# Sequence changes at a modelled nanobody interface with PqqD

The starting design was a 122-residue nanobody that sat, mainly through its CDR2 loop, against a strand and neighbouring helices of PqqD, the pyrroloquinoline quinone biosynthesis peptide chaperone of Deinococcus. All structures and binding effects described here were computed and would have to be confirmed by experiment.

Target sequence: MSLHLYRGARLRYDRTREQHVLLRAEEVTELNATAFEILSLCDGRSDAAVVAELLTRYPQADPAELAADVAEFLAEAQASQWIQRTEGTP

Starting design: QVQLVESGGGSAQPGGSLRLSCAVSGSIENAYGYGWFRQAPGKQRELVARIYKKFEVINYADSVKGRFTISRDNGWNTVYLQSNSLKPEDSAVYYCNVNLLISSDGDSENYWGQGTQVTVSS

Predicted starting complex, target first:
Amino acid sequence: MSLHLYRGARLRYDRTREQHVLLRAEEVTELNATAFEILSLCDGRSDAAVVAELLTRYPQADPAELAADVAEFLAEAQASQWIQRTEGTP
Amino acid sequence: QVQLVESGGGSAQPGGSLRLSCAVSGSIENAYGYGWFRQAPGKQRELVARIYKKFEVINYADSVKGRFTISRDNGWNTVYLQSNSLKPEDSAVYYCNVNLLISSDGDSENYWGQGTQVTVSS
Repeated sequence: MSLHLYRGARLRYDRTREQHVLLRAEEVTELNATAFEILSLCDGRSDAAVVAELLTRYPQADPAELAADVAEFLAEAQASQWIQRTEGTP
Repeated sequence: QVQLVESGGGSAQPGGSLRLSCAVSGSIENAYGYGWFRQAPGKQRELVARIYKKFEVINYADSVKGRFTISRDNGWNTVYLQSNSLKPEDSAVYYCNVNLLISSDGDSENYWGQGTQVTVSS
């Protein structure tokens, strides 16, 4: 399964307000740094690859807790149409 | 199984403020999103603001960003909408909404309150 931003969604940094945002369908979603970082990793990689990259960046993190937090965020992001999943073609 | 009760609606002058509250009770263990929608006569219900429980991500409609602020108590039993710089265009019935996640595929279930009227004088 490959993670992507939902069709037409874009990540931006609003320099004036120092605010990460996701823009989609005339909606503006304010993102904290962690949400922005996870969404930035949804570039065609798998759920496991997202977790692996974050563990590299945060070696002090507990792997099971990080994996659970990321999985919960991604399920909510999919429900909110911020991301979509595709199966890879061999 | 989830009960939502809105309060704090009423009348305001242009430029005024109102604070809406939504009391949330019931089986909210799987709730992931809490929000406010509004519906004016003859229009479709539209998103106003939503706060997502995980990482507290916040979503606003463009028309209210900078004027409205969504917040919550520590237990997620009350969600608030601070509505500043009110305009006649903000007049609508405001509904509280809670989303429950029902599968890892992103399927969800939605609960709605009965609504509270906000009227801004023209």

Residues are numbered sequentially along each chain, without an antibody scheme. Binder residues 58–60 ran alongside the target strand E27–E30, pairing with its backbone. Binder Y52 and V57 rested on target W82, F55 lay against the helices, and K54 formed salt bridges with target D69 and E72. Each step modified the best design so far, called the working design.

## 1. I58Y

Binder I58 shared a backbone hydrogen bond with target E30. With tyrosine there, predicted binding was essentially unchanged, and the change was not kept. The variant could not be placed reliably, but tolerance would be plausible at a position that bonded through its main chain.

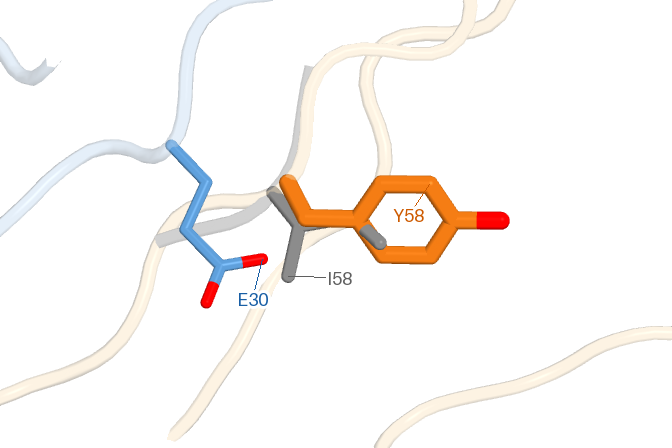
I58Y is shown beside target E30, with the old side chain gray, the new one orange and the target blue. Throughout, dashed lines are the polar contacts of just the one model drawn; only those that persist from model to model count as bonds in the text.

## 2. F55G

The ring of binder F55 lay against target T34, I38 and F73, while its backbone bonded to target N32. Glycine scored below the working design. No dependable structure emerged; removing the ring probably cost hydrophobic contact that nothing in this variant replaced.

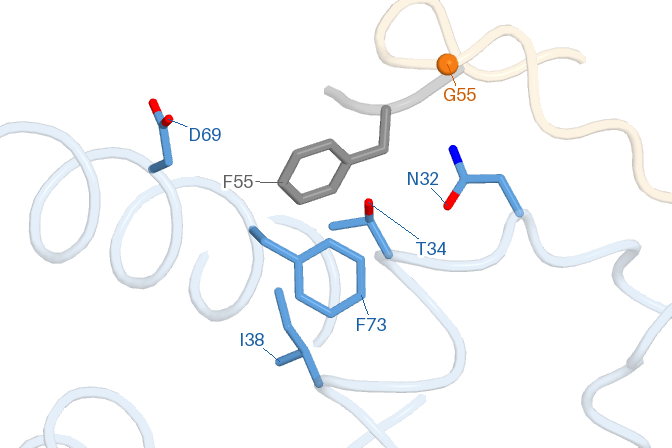
F55G is shown with target N32, T34, I38 and F73.

## 3. F55I

Isoleucine replaced the same binder ring beside target T34, I38 and F73. Predicted binding was reduced. The new contacts were uncertain, but hydrophobic character alone seemed insufficient to stand in for phenylalanine.

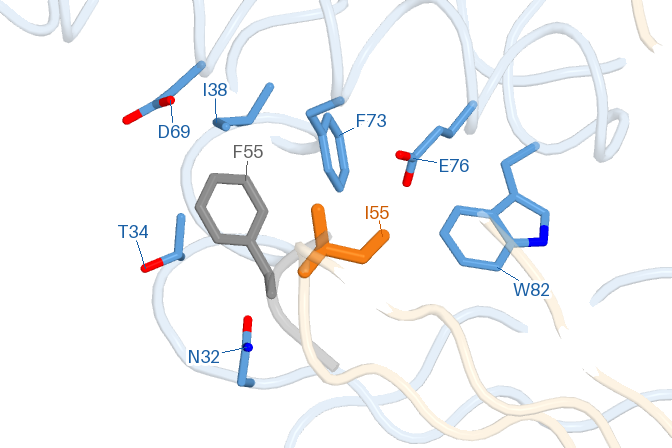
F55I appears among target T34, I38, F73 and W82.

## 4. Y52Q

Binder Y52 hydrogen-bonded to target S80 and rested against S80 and W82. Glutamine was predicted to be harmless, though it was not adopted. It retained the S80 bond and the W82 contact, suggesting that its amide could substitute for the hydroxyl. Elsewhere, binder K65 reached target R17, and binder N59 lost its bond to target E27.

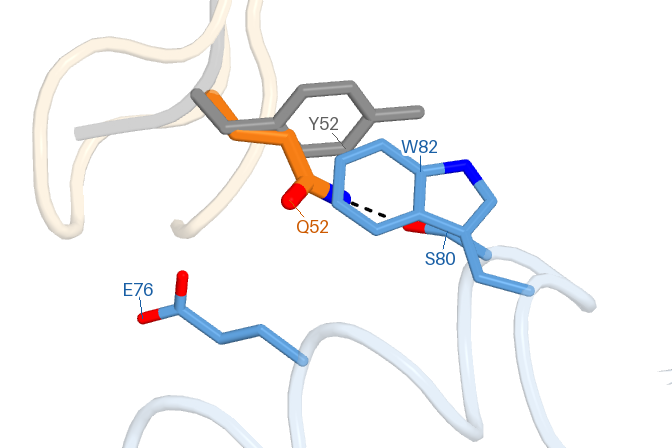
Y52Q is drawn with target E76, S80 and W82.

## 5. Y32Q/F55G

This step removed two binder rings: Y32, in CDR1, which touched target E76 and A79, and F55, beside target T34, I38 and F73. The modelled interaction got weaker. No clear binding arrangement was found, and because F55G had been harmful alone, the effect of Y32Q remained unknown.

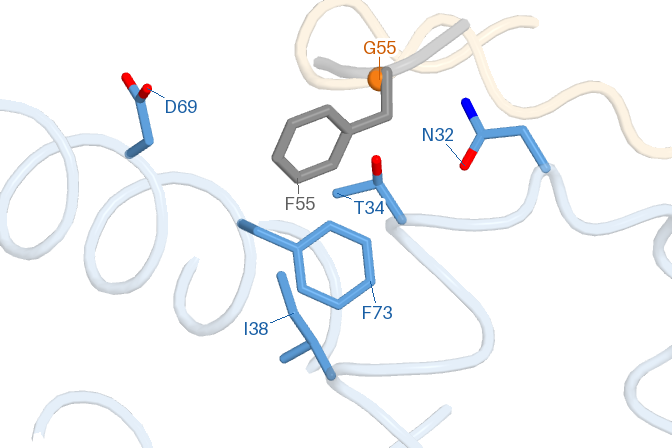
The F55G change is shown near target T34, I38 and F73.

## 6. F55V

Valine took the place of binder F55 and its contacts with target T34, I38 and F73. The variant was expected to be a weaker binder. Its placement was unresolved; like isoleucine, a short branched side chain may have covered this surface less well than a flat ring.

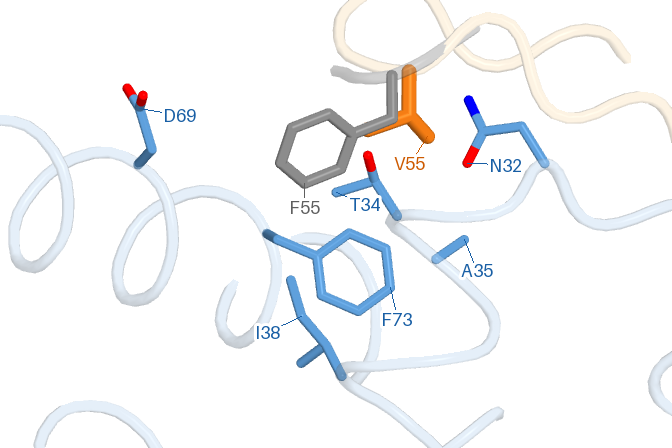
F55V appears with target T34, A35, I38 and F73.

## 7. N59G

Binder N59 hydrogen-bonded to E27 and T29 on the target strand. Glycine scored about level with the working design, which stayed as it was. Although the variant's contacts could not be assigned, the result suggested that the asparagine side chain was not essential.

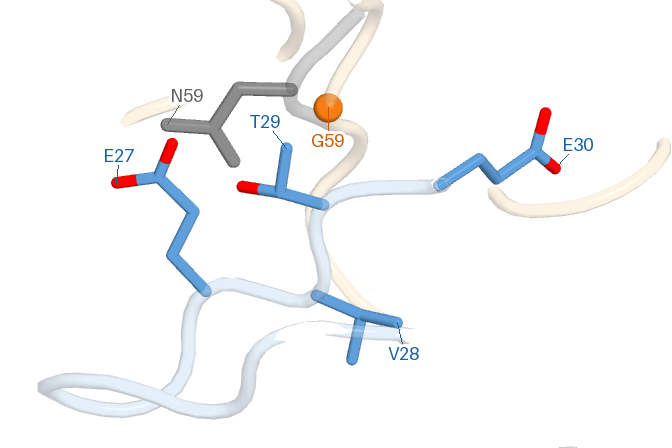
N59G is shown along target E27 to E30.

## 8. Y32T/N59M

Threonine replaced binder Y32, next to target E76 and A79, and methionine replaced binder N59, the partner of target E27 and T29. The pair was predicted to be harmful. Without a trustworthy structure, either lost ring contact or a long nonpolar side chain beside polar residues could have been responsible.

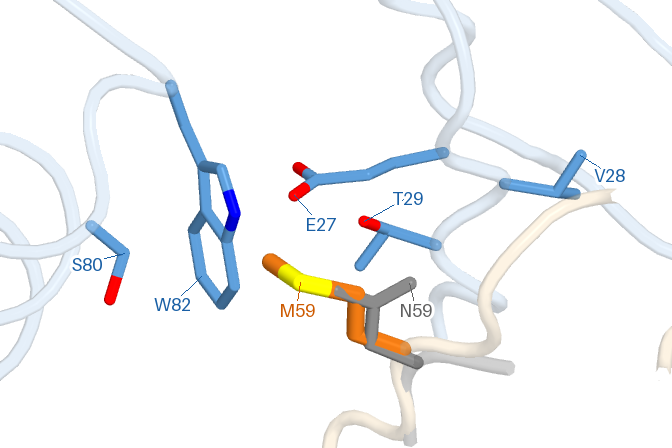
N59M is drawn with target E27, T29, S80 and W82.

## 9. Y32I/G106S

Binder Y32, against target E76 and A79, became isoleucine, while G106 in CDR3, which only grazed target A75 and A79, became serine. Predicted binding was reduced, and the geometry was uncertain. A preference for a ring at position 32 was plausible, although serine could also have constrained CDR3.

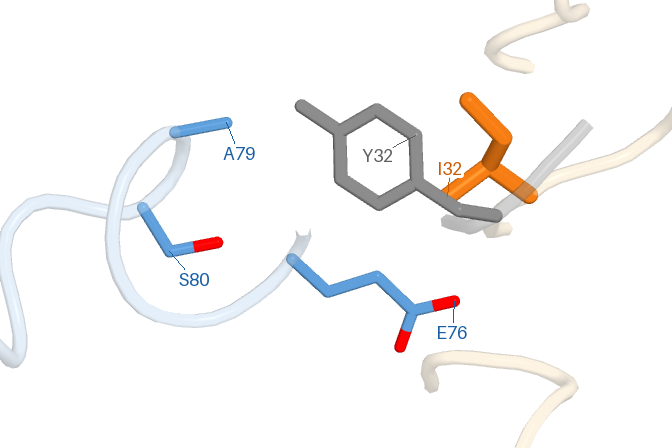
Y32I appears beside target E76, A79 and S80.

## 10. F55N/S104G

Asparagine replaced binder F55 at target T34, I38 and F73, and glycine replaced binder S104, which brushed target A75. The variant scored below the working design and could not be positioned with confidence. A polar amide probably suited the largely nonpolar patch poorly, though S104G may have contributed.

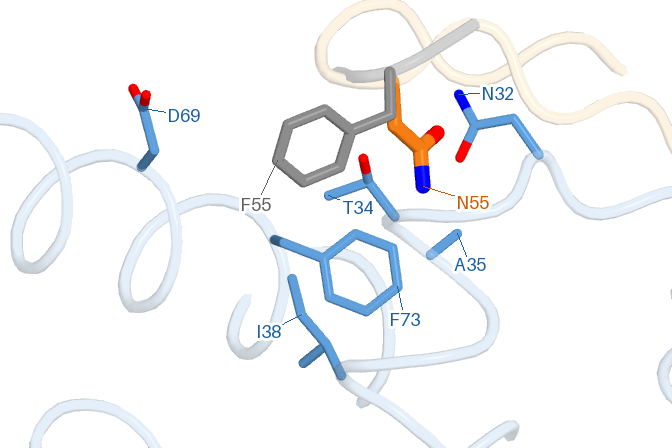
F55N, laid onto the earlier design's pose, is shown with target T34, I38 and F73.

## 11. I58Y/D105Y

Binder I58 and D105, which bonded through their backbones to target E30 and Q78 respectively, both became tyrosine. Predicted binding improved, and this became the working design.

Both backbone bonds persisted. Binder N59 exchanged its bond to target E27 for one to the backbone of V28, while binder K54 and F55 lost touch with target F73 and I38, respectively. Since I58Y alone had been neutral, the gain pointed to D105Y, by itself or together with Y58. The contacts offered no clear explanation.

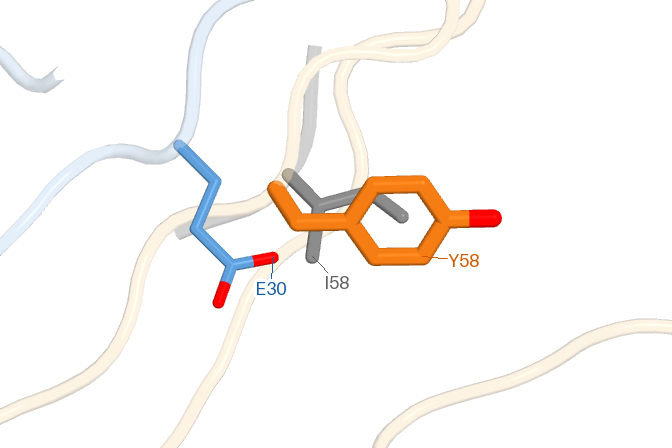
The I58Y change is drawn next to target E30.

## 12. Y32F/Y58H

Binder Y32, on target E76 and A79, lost its hydroxyl, and binder Y58, paired with target E30, became histidine. Predicted binding was about the same, and neither change was retained. Both positions kept their contacts, and binder F55 regained target I38. The ring at position 32 therefore seemed sufficient without the hydroxyl.

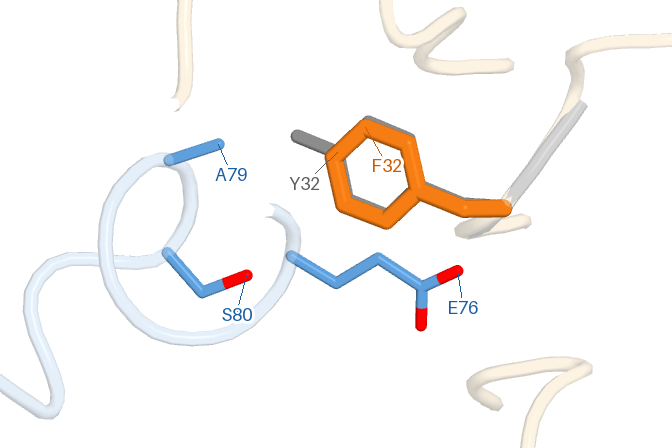
Y32F is shown with target E76, A79 and S80.

## 13. V57I

Binder V57 leaned on target W82. With isoleucine, the modelled interaction got stronger, and the change was carried forward. I57 still met W82 and also reached target A35 and F73, so its extra carbon probably filled this hydrophobic space more completely.

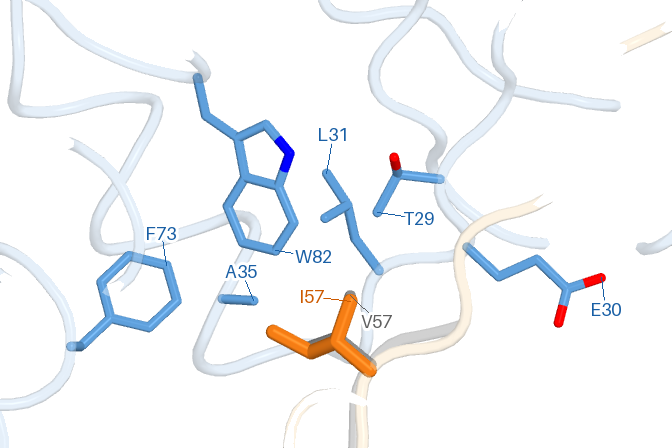
V57I appears among target L31, A35, F73 and W82.

## 14. Y52R/F55L

Arginine replaced binder Y52, at target S80 and W82, and leucine replaced binder F55, which by then touched target T34, D69 and F73. The variant scored far below the working design. No reliable complex was obtained; a charge at a partly hydrophobic site, the loss of aromatic surface, or both may have been costly.

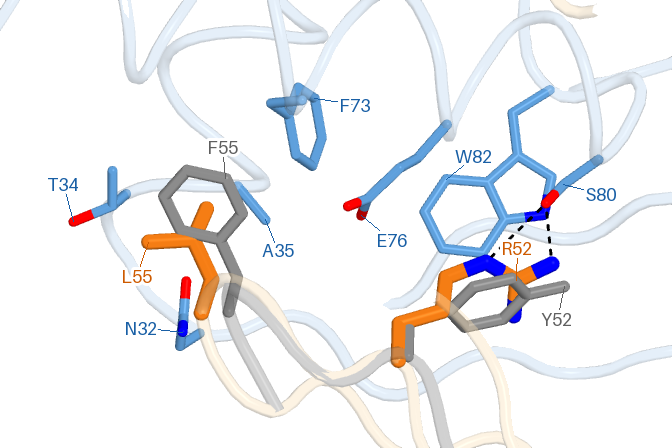
Y52R and F55L are drawn with target T34, F73, S80 and W82.

## 15. Y32N/F55Y

Binder Y32, beside target E76 and A79, became asparagine, and binder F55, against target T34, D69 and F73, gained a hydroxyl. Predicted binding was greatly reduced, with the new contacts undetermined. The result matched earlier pairs lacking a ring at position 32, although the added hydroxyl might also have crowded the interface.

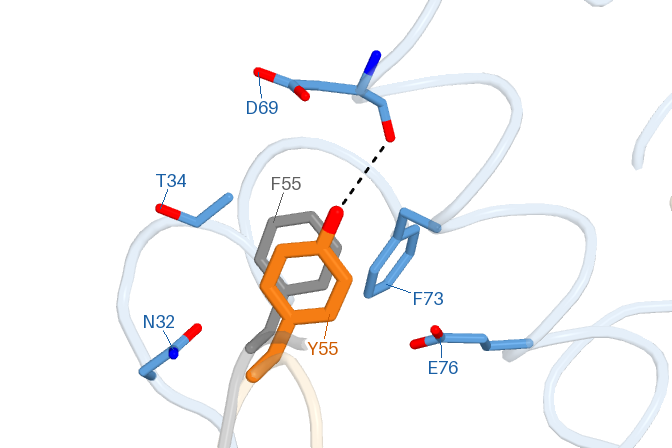
F55Y is shown near target N32, T34, D69 and F73.

## 16. K54H/Y58N

Histidine replaced binder K54, which formed salt bridges with target D69 and E72, and asparagine replaced binder Y58, opposite target E30. The variant was expected to be a much weaker binder, and its orientation was unclear. Shorter and mostly uncharged, histidine would probably have lost the salt bridges, but the effect of Y58N could not be separated.

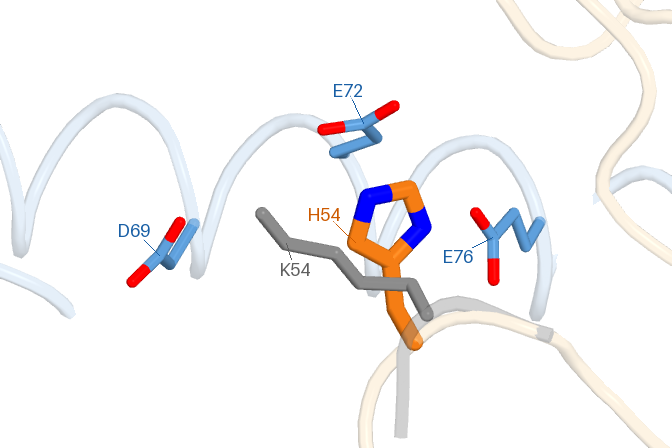
K54H appears with target D69, E72 and E76.

## 17. F55G/E56G

Two adjacent binder residues became glycine: F55, which bonded to target N32 and touched T34, D69 and F73, and E56, which had no persistent target contact. Predicted binding improved greatly, and the pair entered the working design.

G55 kept the backbone bond to target N32, and G56 added a bond to that residue's main chain. Binder K54 traded its salt bridge with target D69 for one with E76 and regained F73, while binder I57 lost target A35. Consecutive glycines may have let the loop bend closer to the target, and removing glutamate may have eased repulsion from an acidic surface. F55G alone had been harmful in the starting design and E56G was never tried alone, so neither could be credited separately.

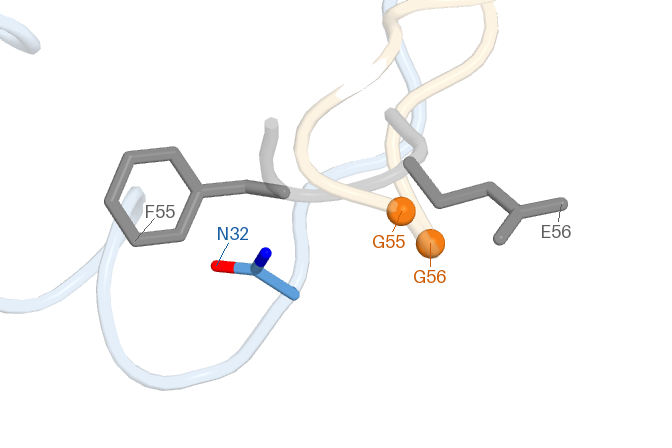
F55G/E56G is shown at target N32, with the old binder laid onto the new pose.

## 18. Y58R/L101F

Binder Y58, which both bonded to and rested against target E30, became arginine, while binder L101, on target A75 and E76, became phenylalanine. The modelled interaction got much weaker, and both changes were discarded. The structure was too uncertain to show why; the larger ring may have crowded the helix, or arginine may have disturbed the strand pairing.

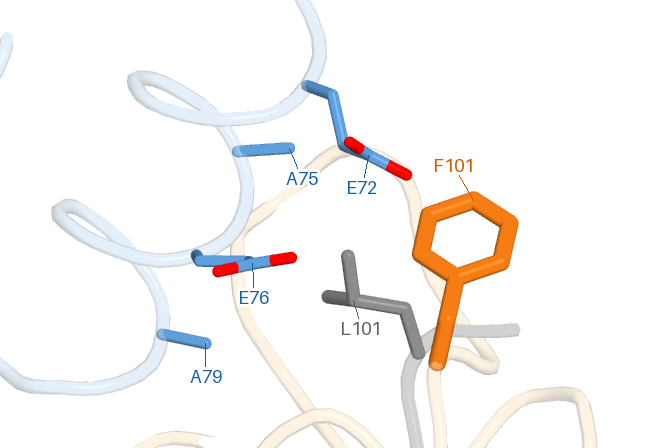
L101F, laid onto the earlier design's pose, is drawn with target E72, A75, E76 and A79.

## The final design and what the predictions favored

The best design came from step 17 and carried F55G/E56G/V57I/I58Y/D105Y. It scored far above the starting design, and its interface was modelled with confidence.

Final design: QVQLVESGGGSAQPGGSLRLSCAVSGSIENAYGYGWFRQAPGKQRELVARIYKKGGIYNYADSVKGRFTISRDNGWNTVYLQSNSLKPEDSAVYYCNVNLLISSYGDSENYWGQGTQVTVSS

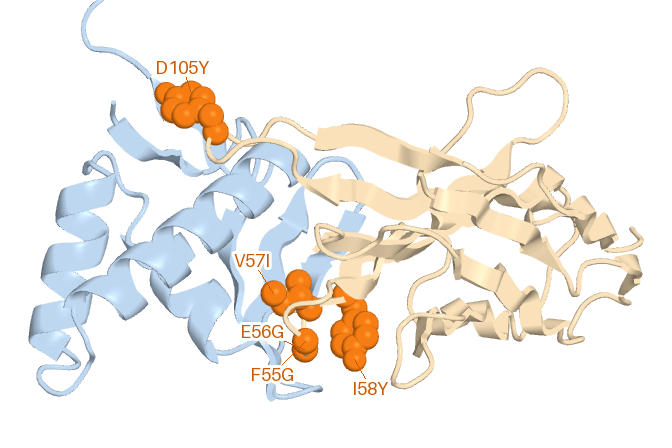
The final complex is shown with the target pale blue, the binder pale orange and the side chains that differ from the start as orange spheres.

The predictions favored a CDR2 whose backbone followed the target closely: binder G55 and G56 bonded to target N32, Y58 to target E30, and framework Y60 and D62 extended the pairing to target V28 and E26. Position 58 accepted isoleucine, tyrosine or histidine, and position 59 tolerated glycine. Position 55 did best as glycine beside G56; while E56 remained, every variant that replaced F55 scored lower.

Among binder side chains, the clearest preference was for hydrophobic isoleucine at 57, beside target W82. Tyrosine or glutamine at 52 supplied a hydrogen bond to target S80. Paired changes gave less direct support for lysine at 54, facing acidic target E72 and E76; an aromatic ring at 32, over target E76 and A79; and leucine at 101, against target A75. Tyrosine at 105 was also favored, despite making no clear contact in the final model.

The predictions argued against replacing F55 on its own and, more tentatively, against removing the ring at 32 or the charge at 54, placing arginine at 52, using arginine or asparagine at 58, or enlarging the side chain at 101.